# Redesigning an antibody Fv against the IS66 accessory protein TnpB

The starting design was an antibody Fv modelled against the IS66 family insertion sequence element accessory protein TnpB from Sphingobacteriaceae. However plausible they seem, the structures and binding effects described here were computed, not measured.

Target sequence: MSLLSLPAHVHYYLYAGHADMRRTFEGLCDLVRNEMQADPLDHQVYIFINRRGTQVKLLLWEGDGFSIYHKRLEAGTFERPAATGNGQQVIISRTSLQLILQGVRLQSVSYRKRYERKPSS

Starting design: VH: QVQLVQSGAEVAKPGTSVKLSCKASGYTITNYAMQWVKQRPGQGLEWIGTIFPIDGETGYAQKFQGKATLTADKSSKTVYMHLSSLASEDSAVYYCARRANEGGGAFDYWGQGTSVTVSS VL: DIVMTQSHLSMSTSLGDPVSITCKASQDIRSYLAWYQQKPGQSPRRLIYSASKRVIGVPDRFTGSGAGTDFTFTISSVQAEDLAVYYCQQSFGTPYTFGGGTKLEIK

Co-folded model of the target and the binder:
């Protein structure tokens, strides 16, 4: 079992509202269509966190069916990046999703300096 | 009101580099990805790449790998694009643009553009 | 890469006439398509997003339609200020790609 299969070429849409974790495939697709104004069949990853921040679901159309990844914390909460504008969703990076799932605060992450090779023409 | 203000025009010699800036105001920059787009004189729009200011993750179009490097400074609300090894084909107007968070929303706000001229 | 094709490089029309600009995607992009207007010397301006949704403040004469691979942008009654280049763009996935643009000329 592994979450290591997060797709590299898609968008990660975090729903800005609170999702009831009793929602399953149809219920989450309804949130995608009606609240996020998006198409749940578009092969993108949709992310839902409950009001208490203790549970997360990821919804993905894989071409032949939907997959749901569901994680419940036994202690603590998932970070929710702040939302602005329309408040319907936020596009986040795959890195930010991984940090959120691992309990790393997003603001505590900084990259150490690395050599930046100048591109050759 | 959302505003993207870009740095001034650049004139540079071939083989040198330039660093362009895009300062955002009127929204929280860590909630949106920032894009860079190239437009050569009289030609169409080309996407260069994206940066997520919250964690610094970037993605680039293949033809700009190694040419463009995107960075962000969250505290100053500024995104930068470094263009290296400048050549005549790099002469263009460069835009920053915000990625709307709707899937089909594309780029909702654009900077005014920065002209880069590479001449000997 | 998703290739976006606008088959007409330019189109001429008369004031008051309708005009339609087409855009074709090389694969199914659902409705993740936007239309931009770029007037001479200006930045692009988003007019239509999600294939058919008009940005607030954009006049009713601008409409978009289509889904999947075939998309159409229509100006129902062309005005003098509509002189511009119009670009389609997919936002389905990276790399984001634009059509080549269609220049609207007013006779």
């Amino acid at each position: 079992m592994s979450l290591l299969s997060l797709p590299a070429h898609v968008h990660y849409y975090l729903y800005a509202g609170h999702a009831d974790m009793r929602r399953t495939f149809e219920g989450l697709c309804d949130l995608v269509r009606n609240e996020m104004q998006a198409d749940p069949l578009d092969h993108q990853v949709y992310i839902f966190i409950n009001r208490r921040g203790t549970q997360v679901k990821l919804l993905l159309w894989e071409g032949d069916g939907f997959s749901i990844y569901h994680k419940r914390l036994e202690a603590g909460t998932f970070e929710r990046p702040a939302a602005t504008g329309n408040g319907q969703q936020v596009i986040i990076s795959r890195t930010s999703l991984q940090l959120i799932l691992q309990g790393v605060r997003l603001q505590s992450v900084s990259y150490r300096k690395r050599y930046e090779r100048k591109p050759s023409s | 009101q959302v505003q993207l203000v870009q740095s001034g025009a650049e004139v540079a010699k071939p083989g040198t580099s330039v660093k362009l800036s895009c300062k955002a105001s009127g929204y929280t920059i860590t909630n949106y990805a920032m894009q860079w787009v190239k437009q050569r004189p009289g030609q169409g729009l080309e996407w260069i790449g994206t940066i997520f200011p919250i964690d610094g993750e970037t993605g680039y179009a293949q033809k700009f790998q190694g040419k463009a490097t995107l960075t962000a400074d969250k505290s100053s609300k500024t995104v930068y694009m470094h263009l290296s090894s400048l050549a005549s084909e790099d002469s263009a107007v460069y835009y920053c643009a915000r990625r709307a968070n709707e899937g089909g929303g594309a780029f909702d706000y654009w900077g005014q553009g920065t002209s880069v001229t590479v001449s000997s | 890469d998703i290739v976006m094709t606008q088959s007409h490089l330019s189109m001429s029309t008369s004031l008051g006439d309708p005009v339609s600009i087409t855009c074709k995607a090389s694969q199914d992009i659902r409705s993740y398509l936007a239309w931009y207007q770029q007037k001479p010397g200006q930045s692009p301006r988003r007019l239509i997003y999600s294939a058919s949704k008009r940005v607030i403040g954009v006049p009713d004469r601008f409409t978009g339609s289509g889904a999947g691979t075939d998309f159409t942008f229509t100006i129902s009654s062309v005005q003098a200020e509509d002189l511009a280049v119009y670009y389609c763009q997919q936002s389905f996935g990276t790399p984001y790609t634009f059509g080549g643009g269609t220049k609207l000329e007013i006779k």

Antibody residues are marked HC (heavy chain) or LC (light chain), and unmarked residues belong to the target. Numbering is sequential along each chain.

The heavy chain sat along V90 to S96. In CDR-H2, HC F52 lay against I91, I92 and S93, HC I54 met L106, and HC D55 and HC E57 hydrogen-bonded to the polar patch of S93, T95 and S96. In CDR-H3, HC R99 and HC N101 contacted I91. The light chain covered a second patch, where LC R30 formed a salt bridge with D39, LC Y32 hydrogen-bonded to D42, and LC Y96 to H11.

1. The mutant HC F52Y, HC E102T and LC F92Y ranked far worse than the starting design and could not be placed reliably on the target. HC E102 had only grazed N86 and Q89, and LC F92 had bonded to H11 and Q44 through its backbone. The hydroxyl added at HC 52 may have fitted poorly beside I91 and I92, but its effect was not isolated.

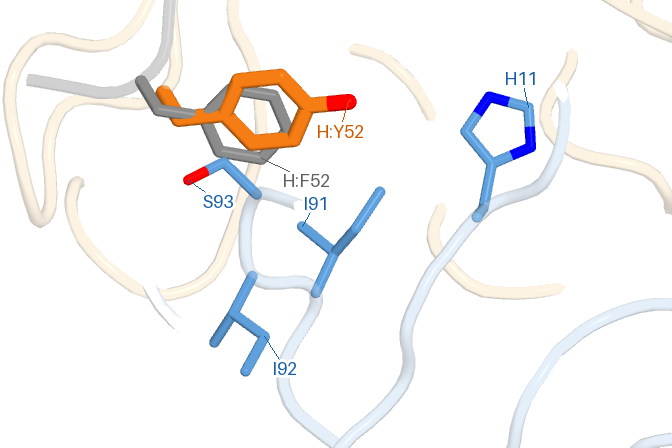
HC F52Y is shown near I91, I92 and S93, with the old side chain gray, the new one orange and target residues blue. Each close-up shows one of several predicted models, with close polar atoms joined by dashes; some don't hold up in repeat predictions, and the text doesn't count them.

2. With HC Y32W and HC D55Y, computed binding went down sharply, leaving no dependable pose. HC Y32 had scarcely reached T84, whereas the HC D55 carboxylate had accepted hydrogen bonds from S93 and S96. A bulky phenol probably could not reproduce that compact network.

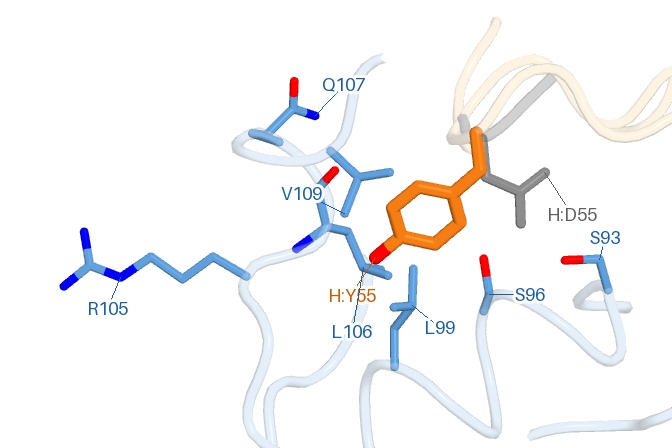
HC D55Y is laid onto the earlier pose near S93, S96 and L106.

3. Combining HC E57K with LC F92L was predicted to be very damaging. HC E57 had bonded to both the side chain and backbone of T95, and lysine cannot take over an acceptor's role. The Fv adopted a different pose, in which HC K57 only brushed H9 and H11 and LC L92 made no lasting contact.

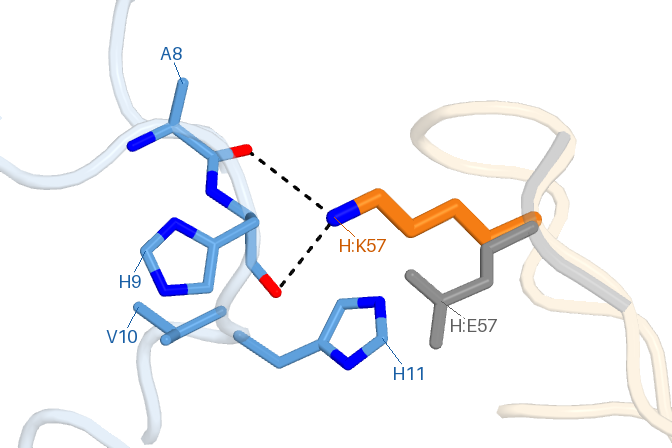
HC E57K appears near H9 and H11, with the old binder laid onto the new pose.

4. The predicted effect of HC A100N and HC E102L was strongly negative. Both original residues had touched the target only lightly, HC A100 at I91 and HC E102 at N86 and Q89. The mutant had no reliable pose, and these slight contacts did not explain the loss.

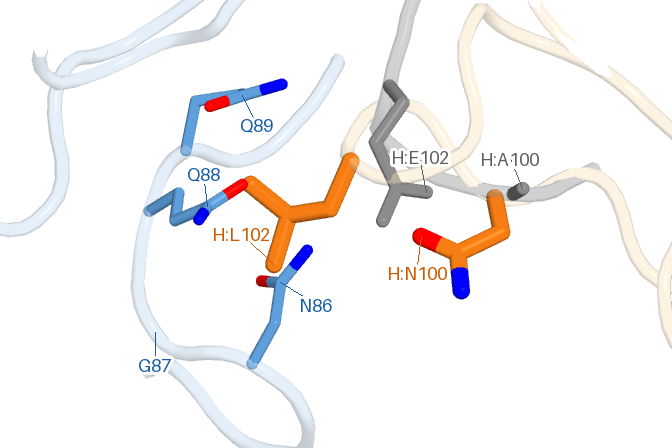
HC E102L and HC A100N are laid onto the earlier pose beside N86 to Q89.

5. HC N101D, LC R30S and LC S91Y made the Fv far less likely to bind, by the model, and its placement became uncertain. HC N101 had rested on V90 and bonded to the I91 backbone, and aspartate lacks its amide donor. Serine at LC 30 could not keep the salt bridge to D39, while tyrosine at LC 91 added bulk near H11. Any of these could have contributed.

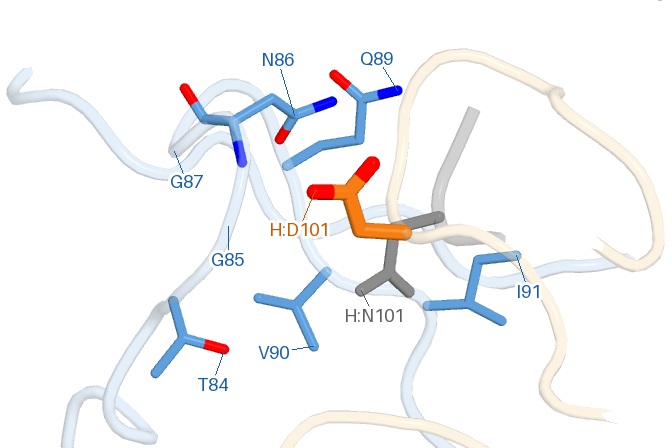
HC N101D is laid onto the earlier pose near Q89, V90 and I91.

6. The pair HC D55W and HC E57K ranked much worse. In a different pose, HC W55 lay against Y13, Q89 and I91, while HC K57 met Y13 and formed a salt bridge with D42. These new contacts apparently did not repay the loss of hydrogen bonds to S93, T95 and S96.

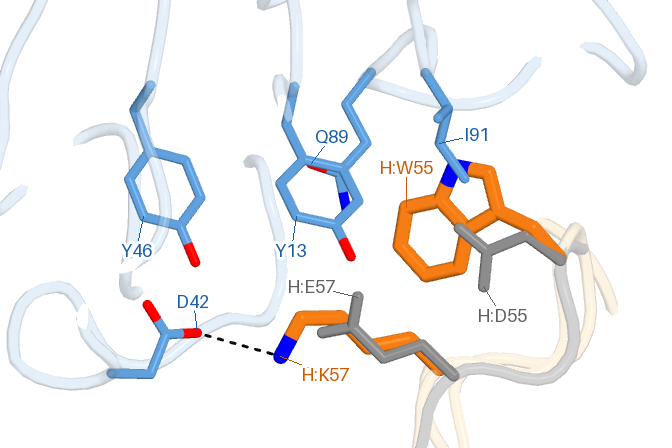
HC D55W and HC E57K appear near Y13, D42, Q89 and I91, with the old binder laid onto the new pose.

7. HC Y32K with HC F52T sent computed binding steeply down, and no trustworthy pose emerged. Threonine was probably too small to cover I91, I92 and S93 as the phenyl ring had, although the new charge near T84 may also have mattered.

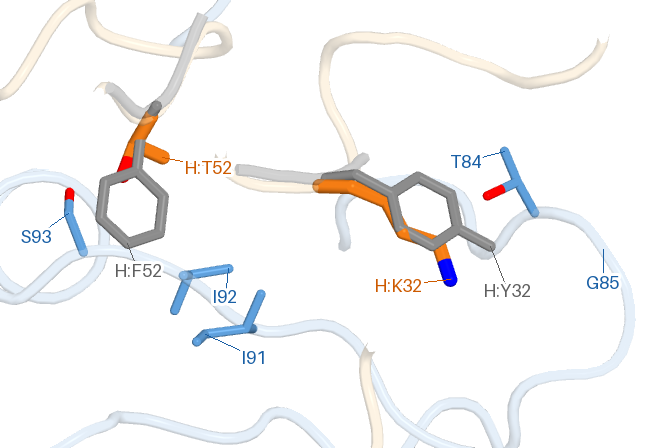
HC F52T and HC Y32K are shown with T84, I91, I92 and S93.

8. For LC R30K and LC Y96W, the predicted effect was strongly negative, with no settled pose. Lysine kept the charge that had paired with D39 but lacked arginine's reach and forked geometry. Tryptophan remained aromatic but lacked the hydroxyl suited to bonding with H11. Keeping the chemical class was evidently not enough at one or both sites.

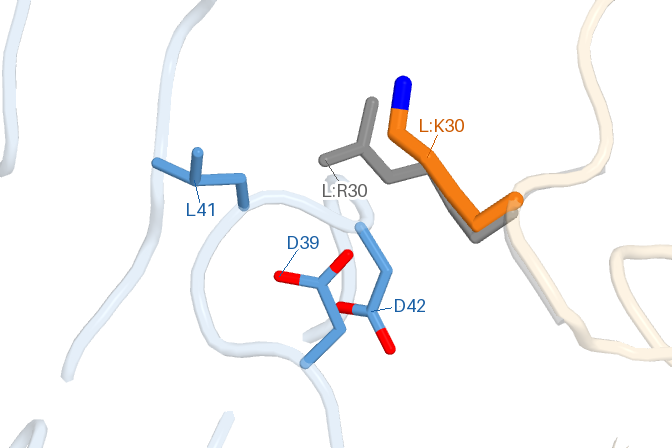
LC R30K is laid onto the earlier pose near D39, L41 and D42.

9. The mutant carrying HC E57H, LC S91Y and LC Y96T was far less likely to bind, by the model, and could not be positioned with confidence. It removed both the carboxylate that had bonded to T95 and the ring that had lain against H11, so both patches may have suffered.

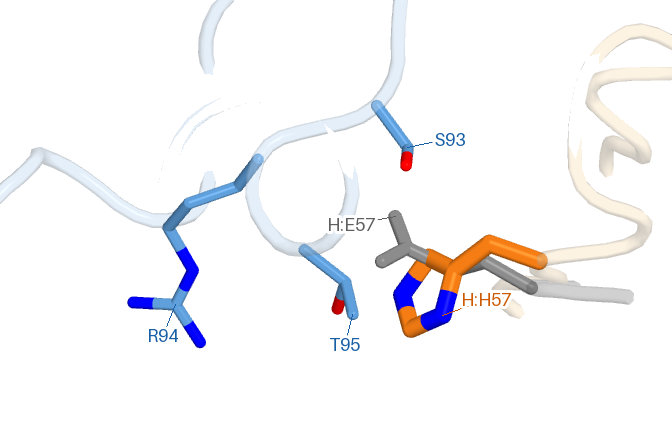
HC E57H is shown beside S93, R94 and T95.

10. Together, HC T28I, HC E102Y and LC K53N were predicted to be highly damaging. The original residues had only skimmed the target, HC T28 at T84, HC E102 at N86 and Q89, and LC K53 at Q37. With no reliable new pose, the contacts offered no explanation.

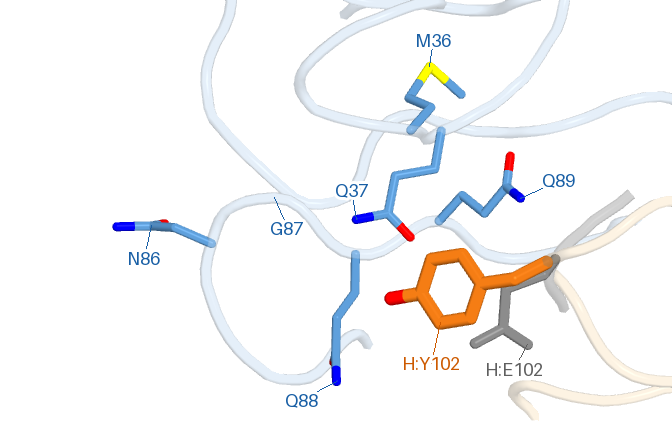
HC E102Y is shown near M36, Q37, N86 and Q89.

11. HC D55K and LC R30Y ranked far worse and gave no convincing pose. One change reversed the charge facing S93 and S96, and the other removed the charged partner of D39. Either loss might have been sufficient.

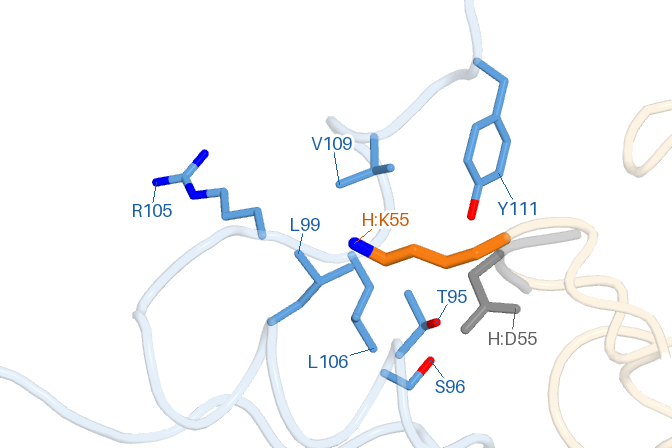
HC D55K is laid onto the earlier pose near T95, S96 and L106.

12. With HC A100S and HC G103P, computed binding went up. HC S100, like the alanine, hardly touched I91. HC G103 had only brushed Y13 and Q89, but proline settled against Y13 and A38. Its ring supplied nonpolar surface and may have stiffened CDR-H3, although the serine's share could not be separated. Both changes were carried into the working design.

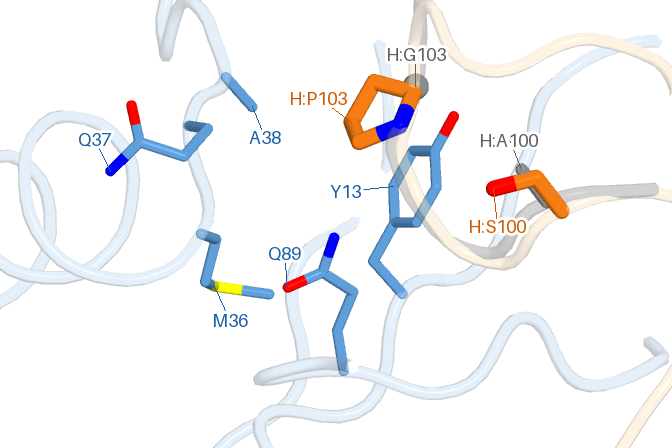
HC G103P and HC A100S are shown with Y13, A38 and Q89.

13. HC D55Q with HC E57R ranked far worse than the new working design, and its pose was uncertain. Both acids had still been bonded to the patch of S93, T95 and S96. Its hydroxyl and backbone donors probably suited carboxylates better than a neutral amide and a long cation.

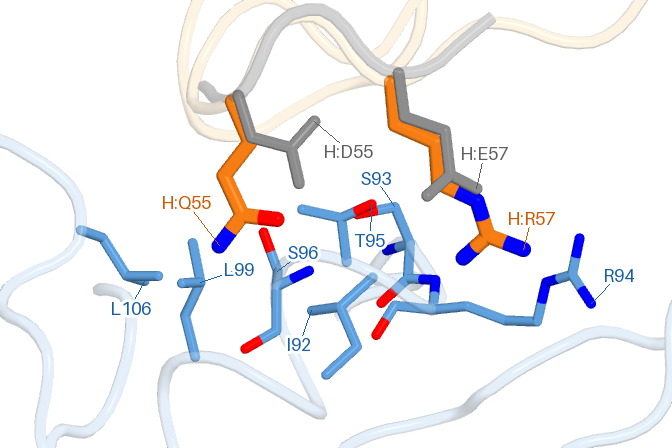
HC E57R and HC D55Q are laid onto the earlier pose near S93, R94, T95 and S96.

14. The combination of HC R99Y, LC G93S and LC T94N was predicted to be advantageous. HC R99 had by then been bonding to H11 as well as touching I91; tyrosine kept both contacts and also lay against H11. LC G93 and LC T94 had made little or no contact, whereas LC S93 bonded to the H9 backbone and LC N94 engaged H9 through hydrogen bonds and packing. Nearby, LC Y32 gained a bond to Y13 and LC S91 one to H11, while LC R30 shifted its packing from D39 to D42 and bonds to the D39 and L41 backbones were lost. The fuller hold on the two histidines plausibly explained the gain, and all three changes joined the working design.

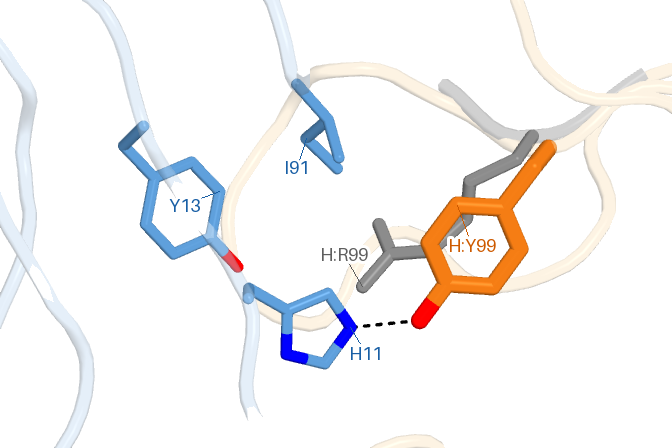
HC R99Y is shown with H11, Y13 and I91.

15. HC F52H and HC I54V had a negative predicted effect relative to that design. Histidine bonded to the I91 backbone but gave up the phenyl ring's packing across I91 to S93, and the shorter valine barely reached L106. One hydrogen bond seemed a poor exchange for the lost packing.

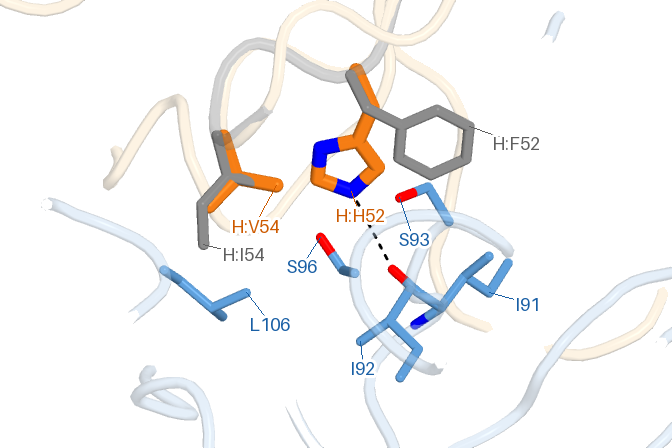
HC F52H and HC I54V are shown with I91, I92, S93 and L106.

16. HC F52Y, HC E57K and LC F92Y left the Fv much less likely to bind, by the model, with no dependable pose. LC F92 had made only glancing contacts in the working design. Losing the bonds from HC E57 to T95 was a plausible cause, but both tyrosine changes had also appeared in mutant 1 and could have contributed.

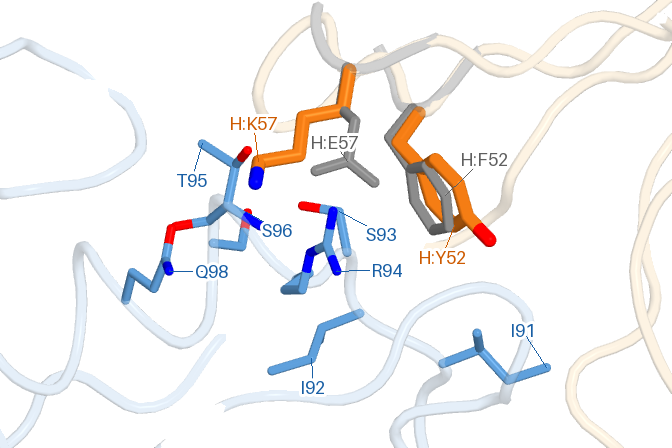
HC F52Y and HC E57K are laid onto the earlier pose near I91, S93 and T95.

The best design was mutant 14, which carried HC R99Y, HC A100S, HC G103P, LC G93S and LC T94N. It ranked far better than the start, and its interface was predicted with confidence.

Final design: VH: QVQLVQSGAEVAKPGTSVKLSCKASGYTITNYAMQWVKQRPGQGLEWIGTIFPIDGETGYAQKFQGKATLTADKSSKTVYMHLSSLASEDSAVYYCARYSNEPGGAFDYWGQGTSVTVSS VL: DIVMTQSHLSMSTSLGDPVSITCKASQDIRSYLAWYQQKPGQSPRRLIYSASKRVIGVPDRFTGSGAGTDFTFTISSVQAEDLAVYYCQQSFSNPYTFGGGTKLEIK

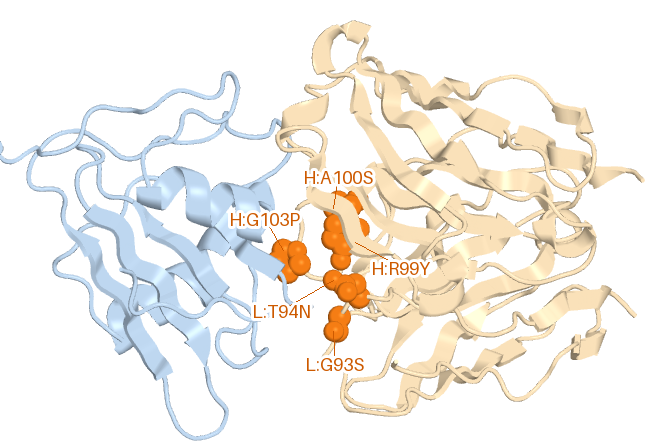
The final complex is shown with the target pale blue, the binder pale orange and side chains that differ from the start as orange spheres.

Against this target, the predictions favored keeping CDR-H2 intact: a phenyl ring at HC 52 over I91 to S93, an aliphatic side chain at HC 54 long enough to reach L106, and carboxylates at HC 55 and HC 57 for S93, T95 and S96. In CDR-H3 they favored tyrosine at HC 99 against H11 and I91, an amide at HC 101 for the I91 backbone, and proline at HC 103 against Y13 and A38, accompanied by HC S100. The preferred light chain offered LC R30 to D39, LC Y32 to Y13 and D42, and small polar side chains at LC 93 and LC 94 to H9, while retaining LC S91 and LC Y96.

The predictions disfavored mutants that replaced the CDR-H2 acids, HC F52 or LC R30, and also those that altered HC E102, despite its slight contact. Because every mutant combined changes, these preferences for single positions remained inferences. The predicted gains came from preserving the existing anchors while adding contacts through CDR-H3 and CDR-L3.